User: The target is a BON domain-containing protein from Geminicoccus, possibly just one domain of it: MSDEDRIRDEIASRMARSLDADAPQVQIDVVGDQVTLAGTVVSAKLRAQAEAVATGTPGVKFVVNNLRVAQEGTTGATG

The starting binder is a nanobody, numbered sequentially along its chain: QVQLQESGGGLVQPGGSLRLSCAASGFIDSILFERWYRQAPGEEREFVAFINVFDGYTNYADSVKGRFTISRDNGKNTLYLQMNSLKPEDTAVYFCVANDEDGEESWGQGTQVTVSS

This is the structural model for those sequences.
Amino acid sequence: MSDEDRIRDEIASRMARSLDADAPQVQIDVVGDQVTLAGTVVSAKLRAQAEAVATGTPGVKFVVNNLRVAQEGTTGATG
Amino acid sequence: QVQLQESGGGLVQPGGSLRLSCAASGFIDSILFERWYRQAPGEEREFVAFINVFDGYTNYADSVKGRFTISRDNGKNTLYLQMNSLKPEDTAVYFCVANDEDGEESWGQGTQVTVSS
Repeated sequence: MSDEDRIRDEIASRMARSLDADAPQVQIDVVGDQVTLAGTVVSAKLRAQAEAVATGTPGVKFVVNNLRVAQEGTTGATG
Repeated sequence: QVQLQESGGGLVQPGGSLRLSCAASGFIDSILFERWYRQAPGEEREFVAFINVFDGYTNYADSVKGRFTISRDNGKNTLYLQMNSLKPEDTAVYFCVANDEDGEESWGQGTQVTVSS
């Protein structure tokens, strides 16, 4: 069982509690100490909460947040 | 932009206690999470503690677990670090860090904590 698997599982567990029904929409990819979040969430607040969960997980040094907000899709809200 | 101001540092004897404060101002409504870091002379900055503003989850470096407590007063927009059972190894400049919903990271200027005889 790798440290990456433990980090991913911990993030997934915490997201299920924090993001509620939208947790399955978030793909969590862990390589070493970097976490990449991808997928689509329904609000900017949920995108931000997902980043906070990943960042707060022991062993994570870097978070790349590639989540998109479904209602805001292609507007300049993402940088 | 979030502005952060640390206070509460100083000189304390080994075994003593100190409480650091970090007051946030500016665009504080979007603060997502906050952390304490520290840097001793000749060393890299070291993570100390984390708090998630929304759900209150906290996480600590192993070297401070059981001795330090991070907390936040949302009404005052102030982050705290309660440091108990201080050791000479805790001597460092302590920084508060805030990250907002837009991905911006803001650092305070730091407050010196010295644990010495």

All structures and outcomes here come from a prediction model, with no binding measured.

In the binder's CDR2, Phe54 rests against target Gln49. How does p.Phe54Trp look for binding?

Expert: Unremarkable, with predicted binding about unchanged. The model cannot place this candidate reliably, so what the larger ring touches is unknown. The starting design remains the incumbent.

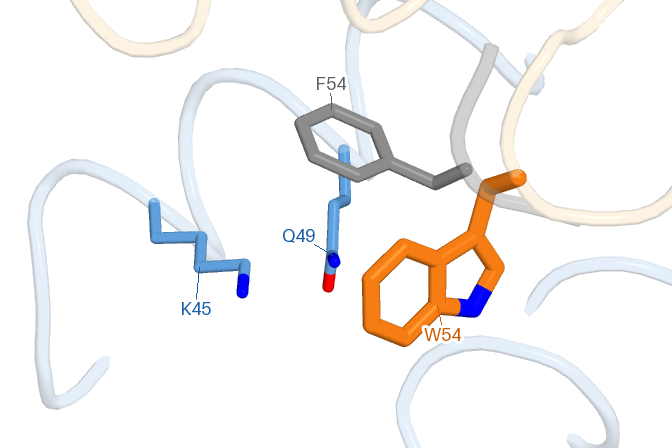
Close-up of p.Phe54Trp near target Lys45 and Gln49, with the old side chain gray, the new one orange and target residues blue. Here and below, any dashes link polar atoms that lie close in one sampled model; the discussion ignores those that don't recur across predictions.

User: Binder Phe33, in CDR1, lies against target Ala52 and Thr55. Is binding preserved, improved or reduced following p.Phe33Ile?

Expert: Reduced, in the prediction, so the change is dropped. No dependable pose emerges. Isoleucine is hydrophobic too, but probably covers this stretch of helix less well than a broad ring.

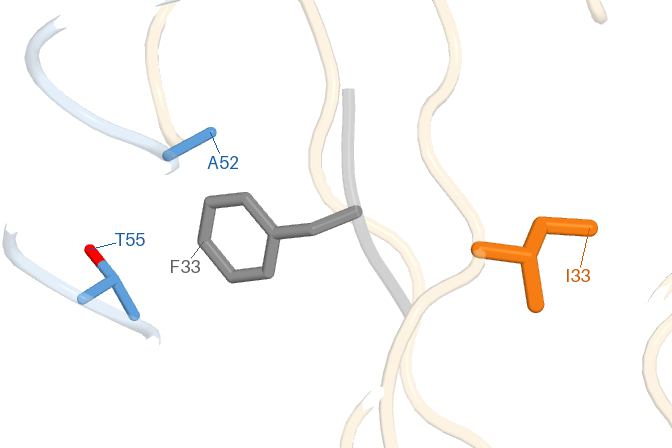
The p.Phe33Ile variant overlaid on the earlier pose, beside target Ala52 and Thr55.

User: Binder Phe50, in CDR2, covers target Thr55 and Gly56. Does the binder attach better after p.Phe50Ile?

Expert: No, it is predicted to attach less well, and the incumbent stays. Its placement is uncertain. Glycine leaves the helix backbone exposed, which may suit a flat ring better than a branched side chain.

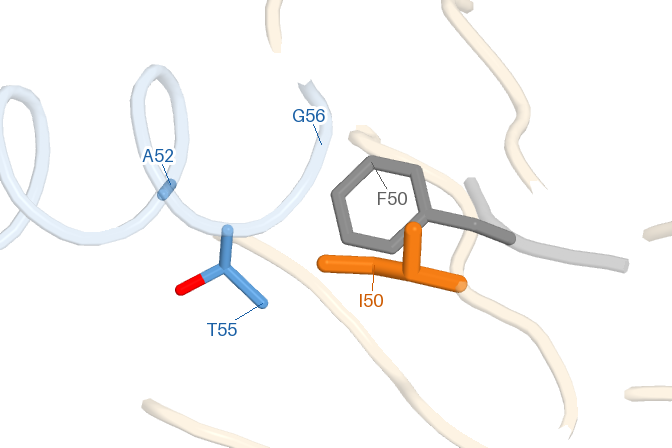
Close-up of p.Phe50Ile with target Ala52, Thr55 and Gly56.

User: Binder Leu32 touches target Ala48, Phe50 meets target Thr55 and Gly56, and Tyr57 leans on target Arg14. Say whether p.Leu32Ile/p.Phe50Leu/p.Tyr57Glu raises binding.

Expert: It doesn't; it lowers predicted binding and is discarded. There is no trustworthy pose to show whether glutamate reaches the arginine. Losing the Phe50 ring again is a plausible cause, but the changes cannot be separated.

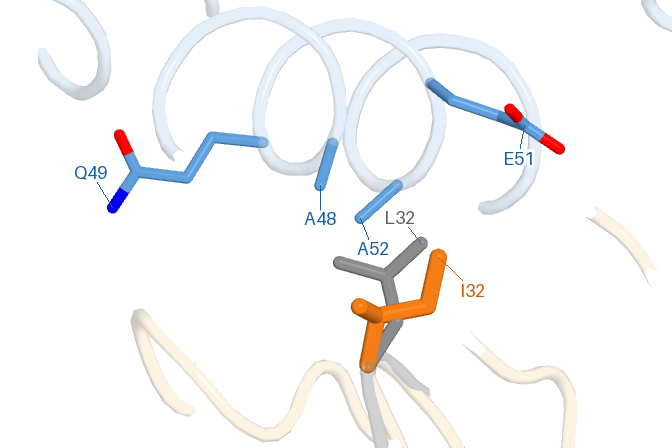
The p.Leu32Ile change overlaid on the earlier pose, near target Ala48, Gln49, Glu51 and Ala52.

User: Binder Asn52 grazes target Ala52 and Val53, and Tyr57 meets target Arg14. Binder Asn59 hydrogen-bonds to the backbone of target Gly56 and touches target Pro58. How does p.Asn52Ser/p.Tyr57Arg/p.Asn59Asp look?

Expert: Poor; predicted binding deteriorates, and none of these is kept. The pose is unresolved. Arginine might repel target Arg14, and aspartate lacks asparagine's side-chain hydrogen-bond donor, though neither effect is isolated.

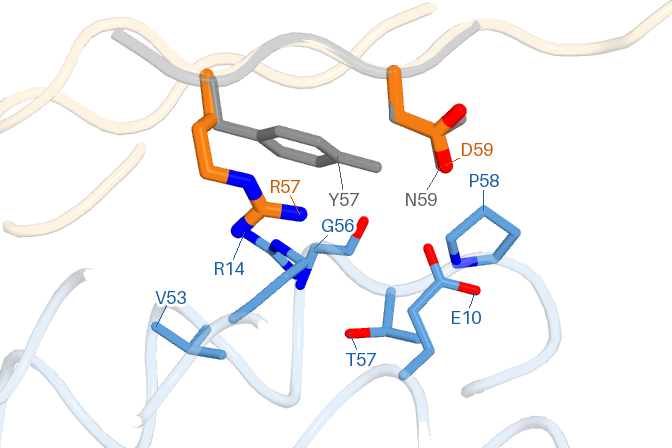
The p.Tyr57Arg/p.Asn59Asp changes overlaid on the earlier pose, near target Arg14, Gly56 and Pro58.

User: Binder Leu32 sits against target Ala48, and Phe50 against target Thr55 and Gly56. Does p.Leu32Pro/p.Phe50Asn preserve, improve or reduce binding?

Expert: It reduces computed binding, so the starting design stands. The model settles on no clear arrangement. Proline could distort CDR1, while asparagine gives up a broad nonpolar surface; either might be responsible.

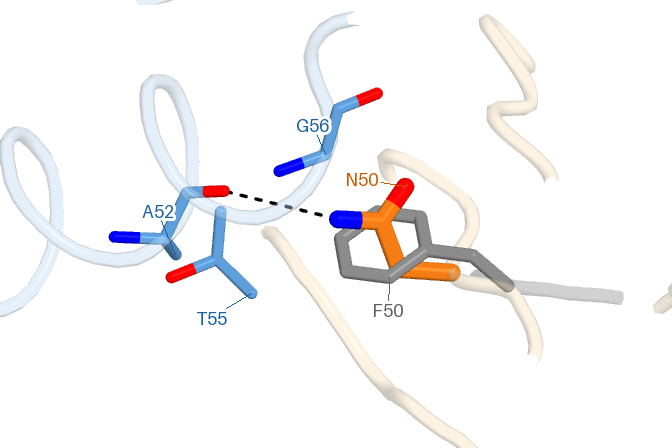
Close-up of p.Phe50Asn with target Ala52, Thr55 and Gly56.

User: Binder Asn52 only brushes target Ala52 and Val53. Does the binder attach better with p.Asn52Leu?

Expert: Yes, it is predicted to attach better, and this becomes the incumbent. Leucine nestles against both residues, whose nonpolar side chains likely prefer it to an amide. Contacts also appear elsewhere: binder Phe54 reaches target Leu19, binder Asp55 hydrogen-bonds to target Ser18, and binder Glu101, in CDR3, meets target Lys45.

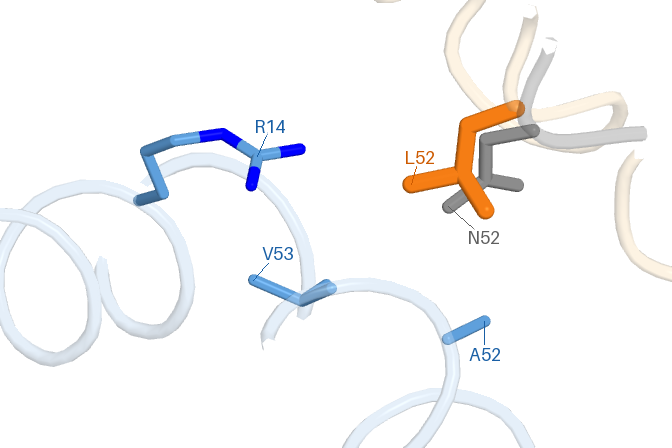
Close-up of p.Asn52Leu with target Arg14, Ala52 and Val53.

User: Binder Leu52 now sits against target Ala52 and Val53. Say whether p.Leu52Tyr raises binding.

Expert: It doesn't; predicted binding falls sharply, so Leu52 stays. No reliable pose is found. Tyrosine may simply be too long and rigid for a spot that accommodates leucine.

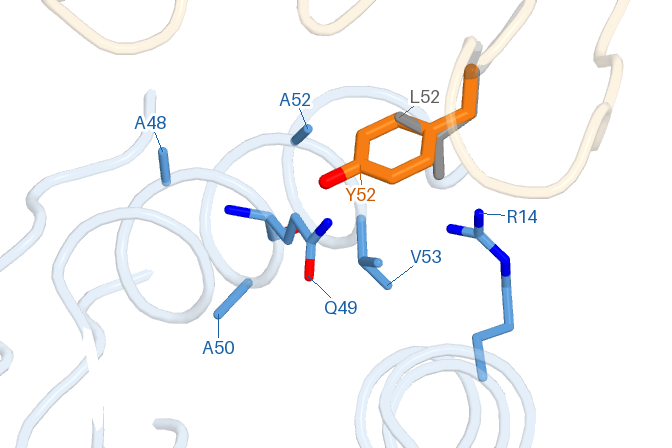
The p.Leu52Tyr variant overlaid on the earlier pose, near target Arg14, Gln49, Ala52 and Val53.

User: In the incumbent, binder Phe54 contacts target Ser18, Leu19 and Gln49. How does p.Phe54His look?

Expert: Very poor; predicted binding deteriorates greatly, and the change is dropped. The model cannot seat the candidate with confidence. Histidine is smaller and more polar, so it probably fills this space between helices less well.

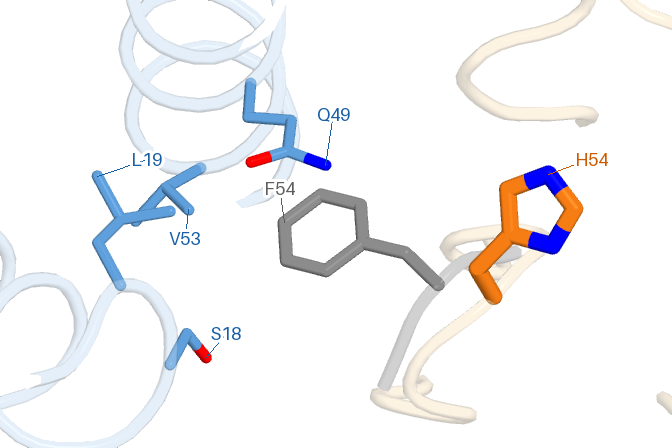
The p.Phe54His variant overlaid on the earlier pose, near target Ser18, Leu19, Gln49 and Val53.

User: Binder Leu32 touches target Ala48 and Ala52, while Tyr57 rests on target Arg14. Is binding preserved, improved or reduced following p.Leu32Glu/p.Tyr57His?

Expert: Greatly reduced, by prediction, and the incumbent holds. The pose is again uncertain. Putting a charge against alanines could be costly, but the histidine may contribute too.

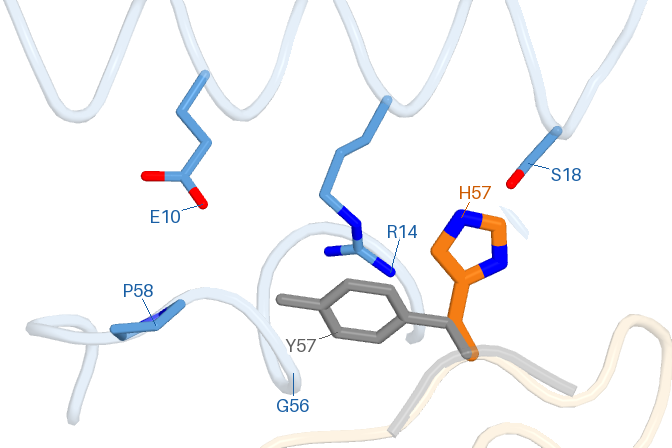
The p.Tyr57His change overlaid on the earlier pose, near target Glu10, Arg14 and Ser18.

User: Binder Phe54 still touches target Ser18, Leu19 and Gln49. With Leu52 in place, does p.Phe54Trp make the binder attach better?

Expert: Yes, the model expects it to attach better, and Trp54 joins the incumbent. It hydrogen-bonds to target Ser18, including its backbone, and lies against target Ser18, Gln49, Ala52 and Val53. Meanwhile, binder Leu32 loses touch with target Ala52, and binder Leu52 with target Val53.

The indole offers a wider surface and an NH donor, which likely help it bridge the helices. Since the same change made little difference in the starting design, its predicted benefit appears to depend on Leu52.

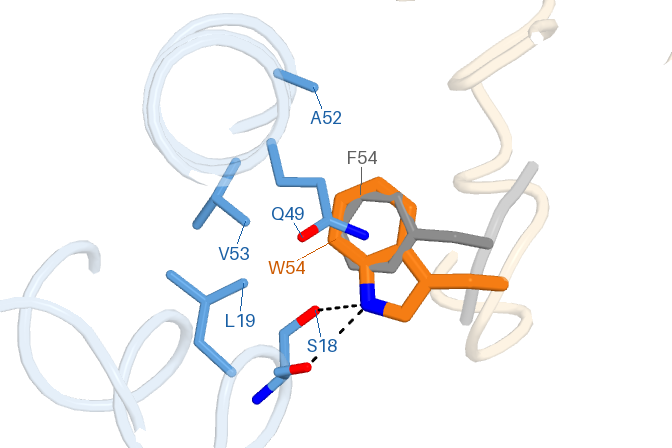
Close-up of p.Phe54Trp with target Ser18, Leu19, Gln49, Ala52 and Val53.

User: Binder Trp54 now bonds to target Ser18 and spans target Gln49, Ala52 and Val53. Say whether p.Trp54Asp raises binding.

Expert: It doesn't; it lowers computed binding steeply, so Trp54 stays. No credible pose results. Aspartate presumably leaves the space unfilled and brings a charge to a partly nonpolar patch.

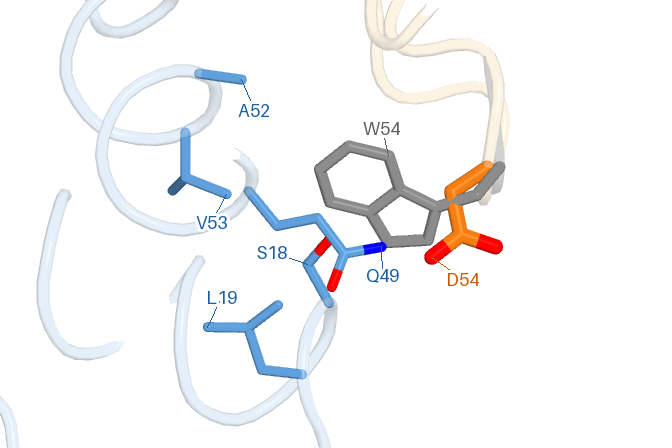
The p.Trp54Asp variant overlaid on the earlier pose, near target Ser18, Gln49, Ala52 and Val53.

User: Binder Trp54 has those same contacts, and binder Glu101 forms a salt bridge with target Lys45. How does p.Trp54Ser/p.Glu101Ile look?

Expert: Very poor; predicted binding drops a long way, and both changes are discarded. The placement is unreliable. The other small replacements at position 54 suggest that losing the ring could suffice, but the acid needed for the salt bridge is gone as well.

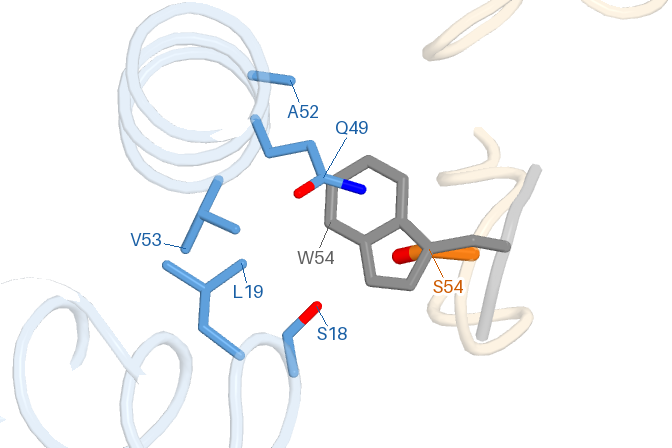
The p.Trp54Ser change overlaid on the earlier pose, near target Ser18, Gln49, Ala52 and Val53.

User: Binder Ile28 and Asp29, in CDR1, make no lasting target contact, and Tyr57 lies against target Arg14. Does p.Ile28Thr/p.Asp29Glu/p.Tyr57Ser preserve, improve or reduce binding?

Expert: It improves predicted binding, and all three changes carry forward. Thr28 and Glu29 still have no consistent contact, and Ser57 just skims target Ser18. The backbone of binder Thr58 gains a hydrogen bond to target Arg14, while Trp54 keeps its bond to the backbone of target Ser18 but loses its other bond to that residue. A small side chain at 57 may let Arg14 approach the binder's backbone, though no change can be credited alone.

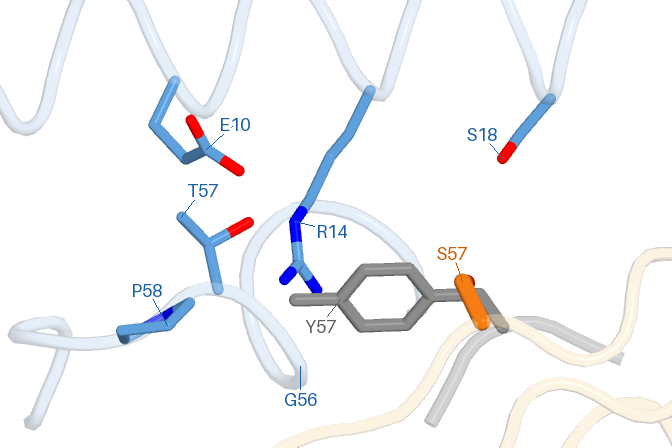
Close-up of p.Tyr57Ser with target Arg14, Ser18, Gly56 and Pro58.

User: Binder Thr58 bonds through its backbone to target Arg14. Binder Asn59 bonds to the backbone of target Gly56 and touches both that glycine and target Pro58. Does the binder attach better after p.Thr58Lys/p.Asn59Ser?

Expert: Yes, it attaches better in the prediction, making this the incumbent. Lys58 retains the backbone bond to target Arg14. Ser59 keeps the bond to target Gly56 and the contact with target Pro58, but no longer presses against the glycine. With so little altered, the contacts do not explain the gain.

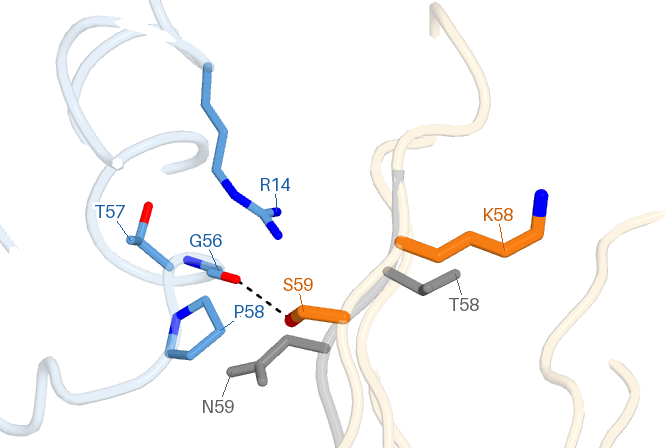
Close-up of p.Thr58Lys/p.Asn59Ser with target Arg14, Gly56, Thr57 and Pro58.

User: Binder Ser59 bonds to target Gly56 and touches target Pro58, and binder Glu101 pairs with target Lys45. Say whether p.Ser59Asn/p.Glu101Leu raises binding.

Expert: It doesn't; it lowers predicted binding, so neither change is kept. Asn59 retains those contacts and presses on the glycine again. Leu101 touches target Lys45 but cannot form the salt bridge, and binder Leu32 loses contact with target Gln49. The missing charge pair is a likely cause, although the return to asparagine may also matter.

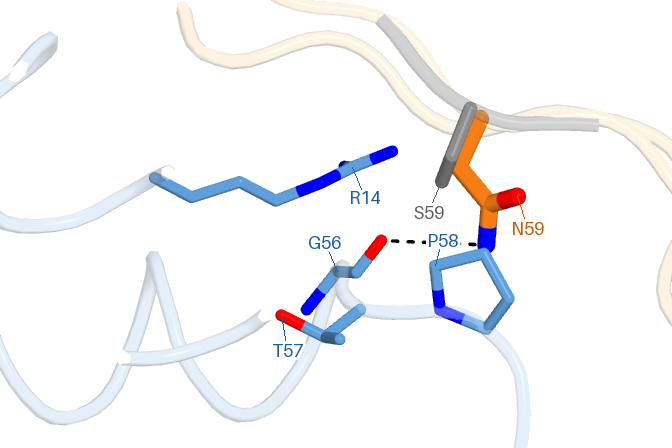
Close-up of p.Ser59Asn with target Arg14, Gly56, Thr57 and Pro58.

User: Binder Phe50 still covers target Thr55 and Gly56. How does p.Phe50Asn look on its own?

Expert: Very poor; predicted binding deteriorates sharply, and Phe50 stays. Asparagine touches target Gly56 but no longer target Thr55, and a new contact between binder Phe47 and target Pro58 does not compensate. As the earlier isoleucine also suggests, this site seems to need the ring's breadth.

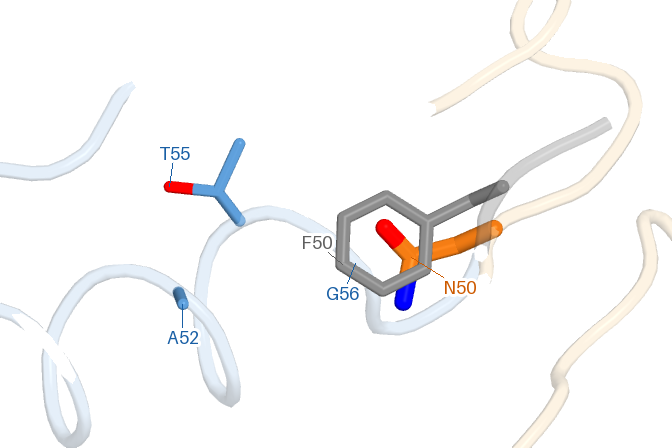
Close-up of p.Phe50Asn with target Ala52, Thr55 and Gly56.

User: Which design is best overall?

Expert: The one carrying p.Ile28Thr/p.Asp29Glu/p.Asn52Leu/p.Phe54Trp/p.Tyr57Ser/p.Thr58Lys/p.Asn59Ser. It is predicted to bind far better than the starting design, with a confidently modelled interface.

Its sequence is: QVQLQESGGGLVQPGGSLRLSCAASGFTESILFERWYRQAPGEEREFVAFILVWDGSKSYADSVKGRFTISRDNGKNTLYLQMNSLKPEDTAVYFCVANDEDGEESWGQGTQVTVSS

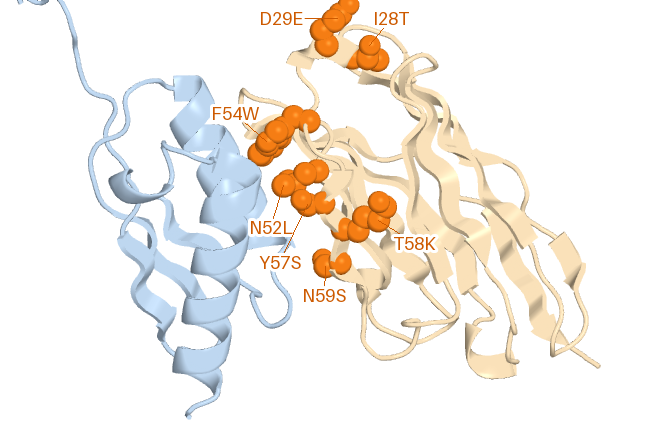
The whole final complex, with the target pale blue, the binder pale orange and side chains that differ from the start as orange spheres.

User: What does this target want from a binder?

Expert: The predictions favor broad nonpolar cover of the helix running from target Ala48 to Gly56. Binder Leu32 lies on target Ala48 and Gln49, Phe33 on target Ala52 and Thr55, and Phe50 on target Thr55 and Gly56. Binder position 52 suits a medium hydrophobic residue, leucine, against target Ala52. Alongside it, position 54 suits tryptophan, reaching from target Gln49, Ala52 and Val53 to the backbone of target Ser18.

Around this core, they favor polar links: binder Asp55 to target Ser18, the backbone of binder residue 58 to target Arg14, binder Ser59 to the backbone of target Gly56, and acidic binder Glu101 to target Lys45. Support for serine at binder positions 57 and 59, and for keeping Leu32 and Glu101, comes only from combined changes.

The predictions argue against giving up the rings at binder positions 33 and 50, placing a residue as bulky as tyrosine at 52, or using a smaller, polar side chain at 54.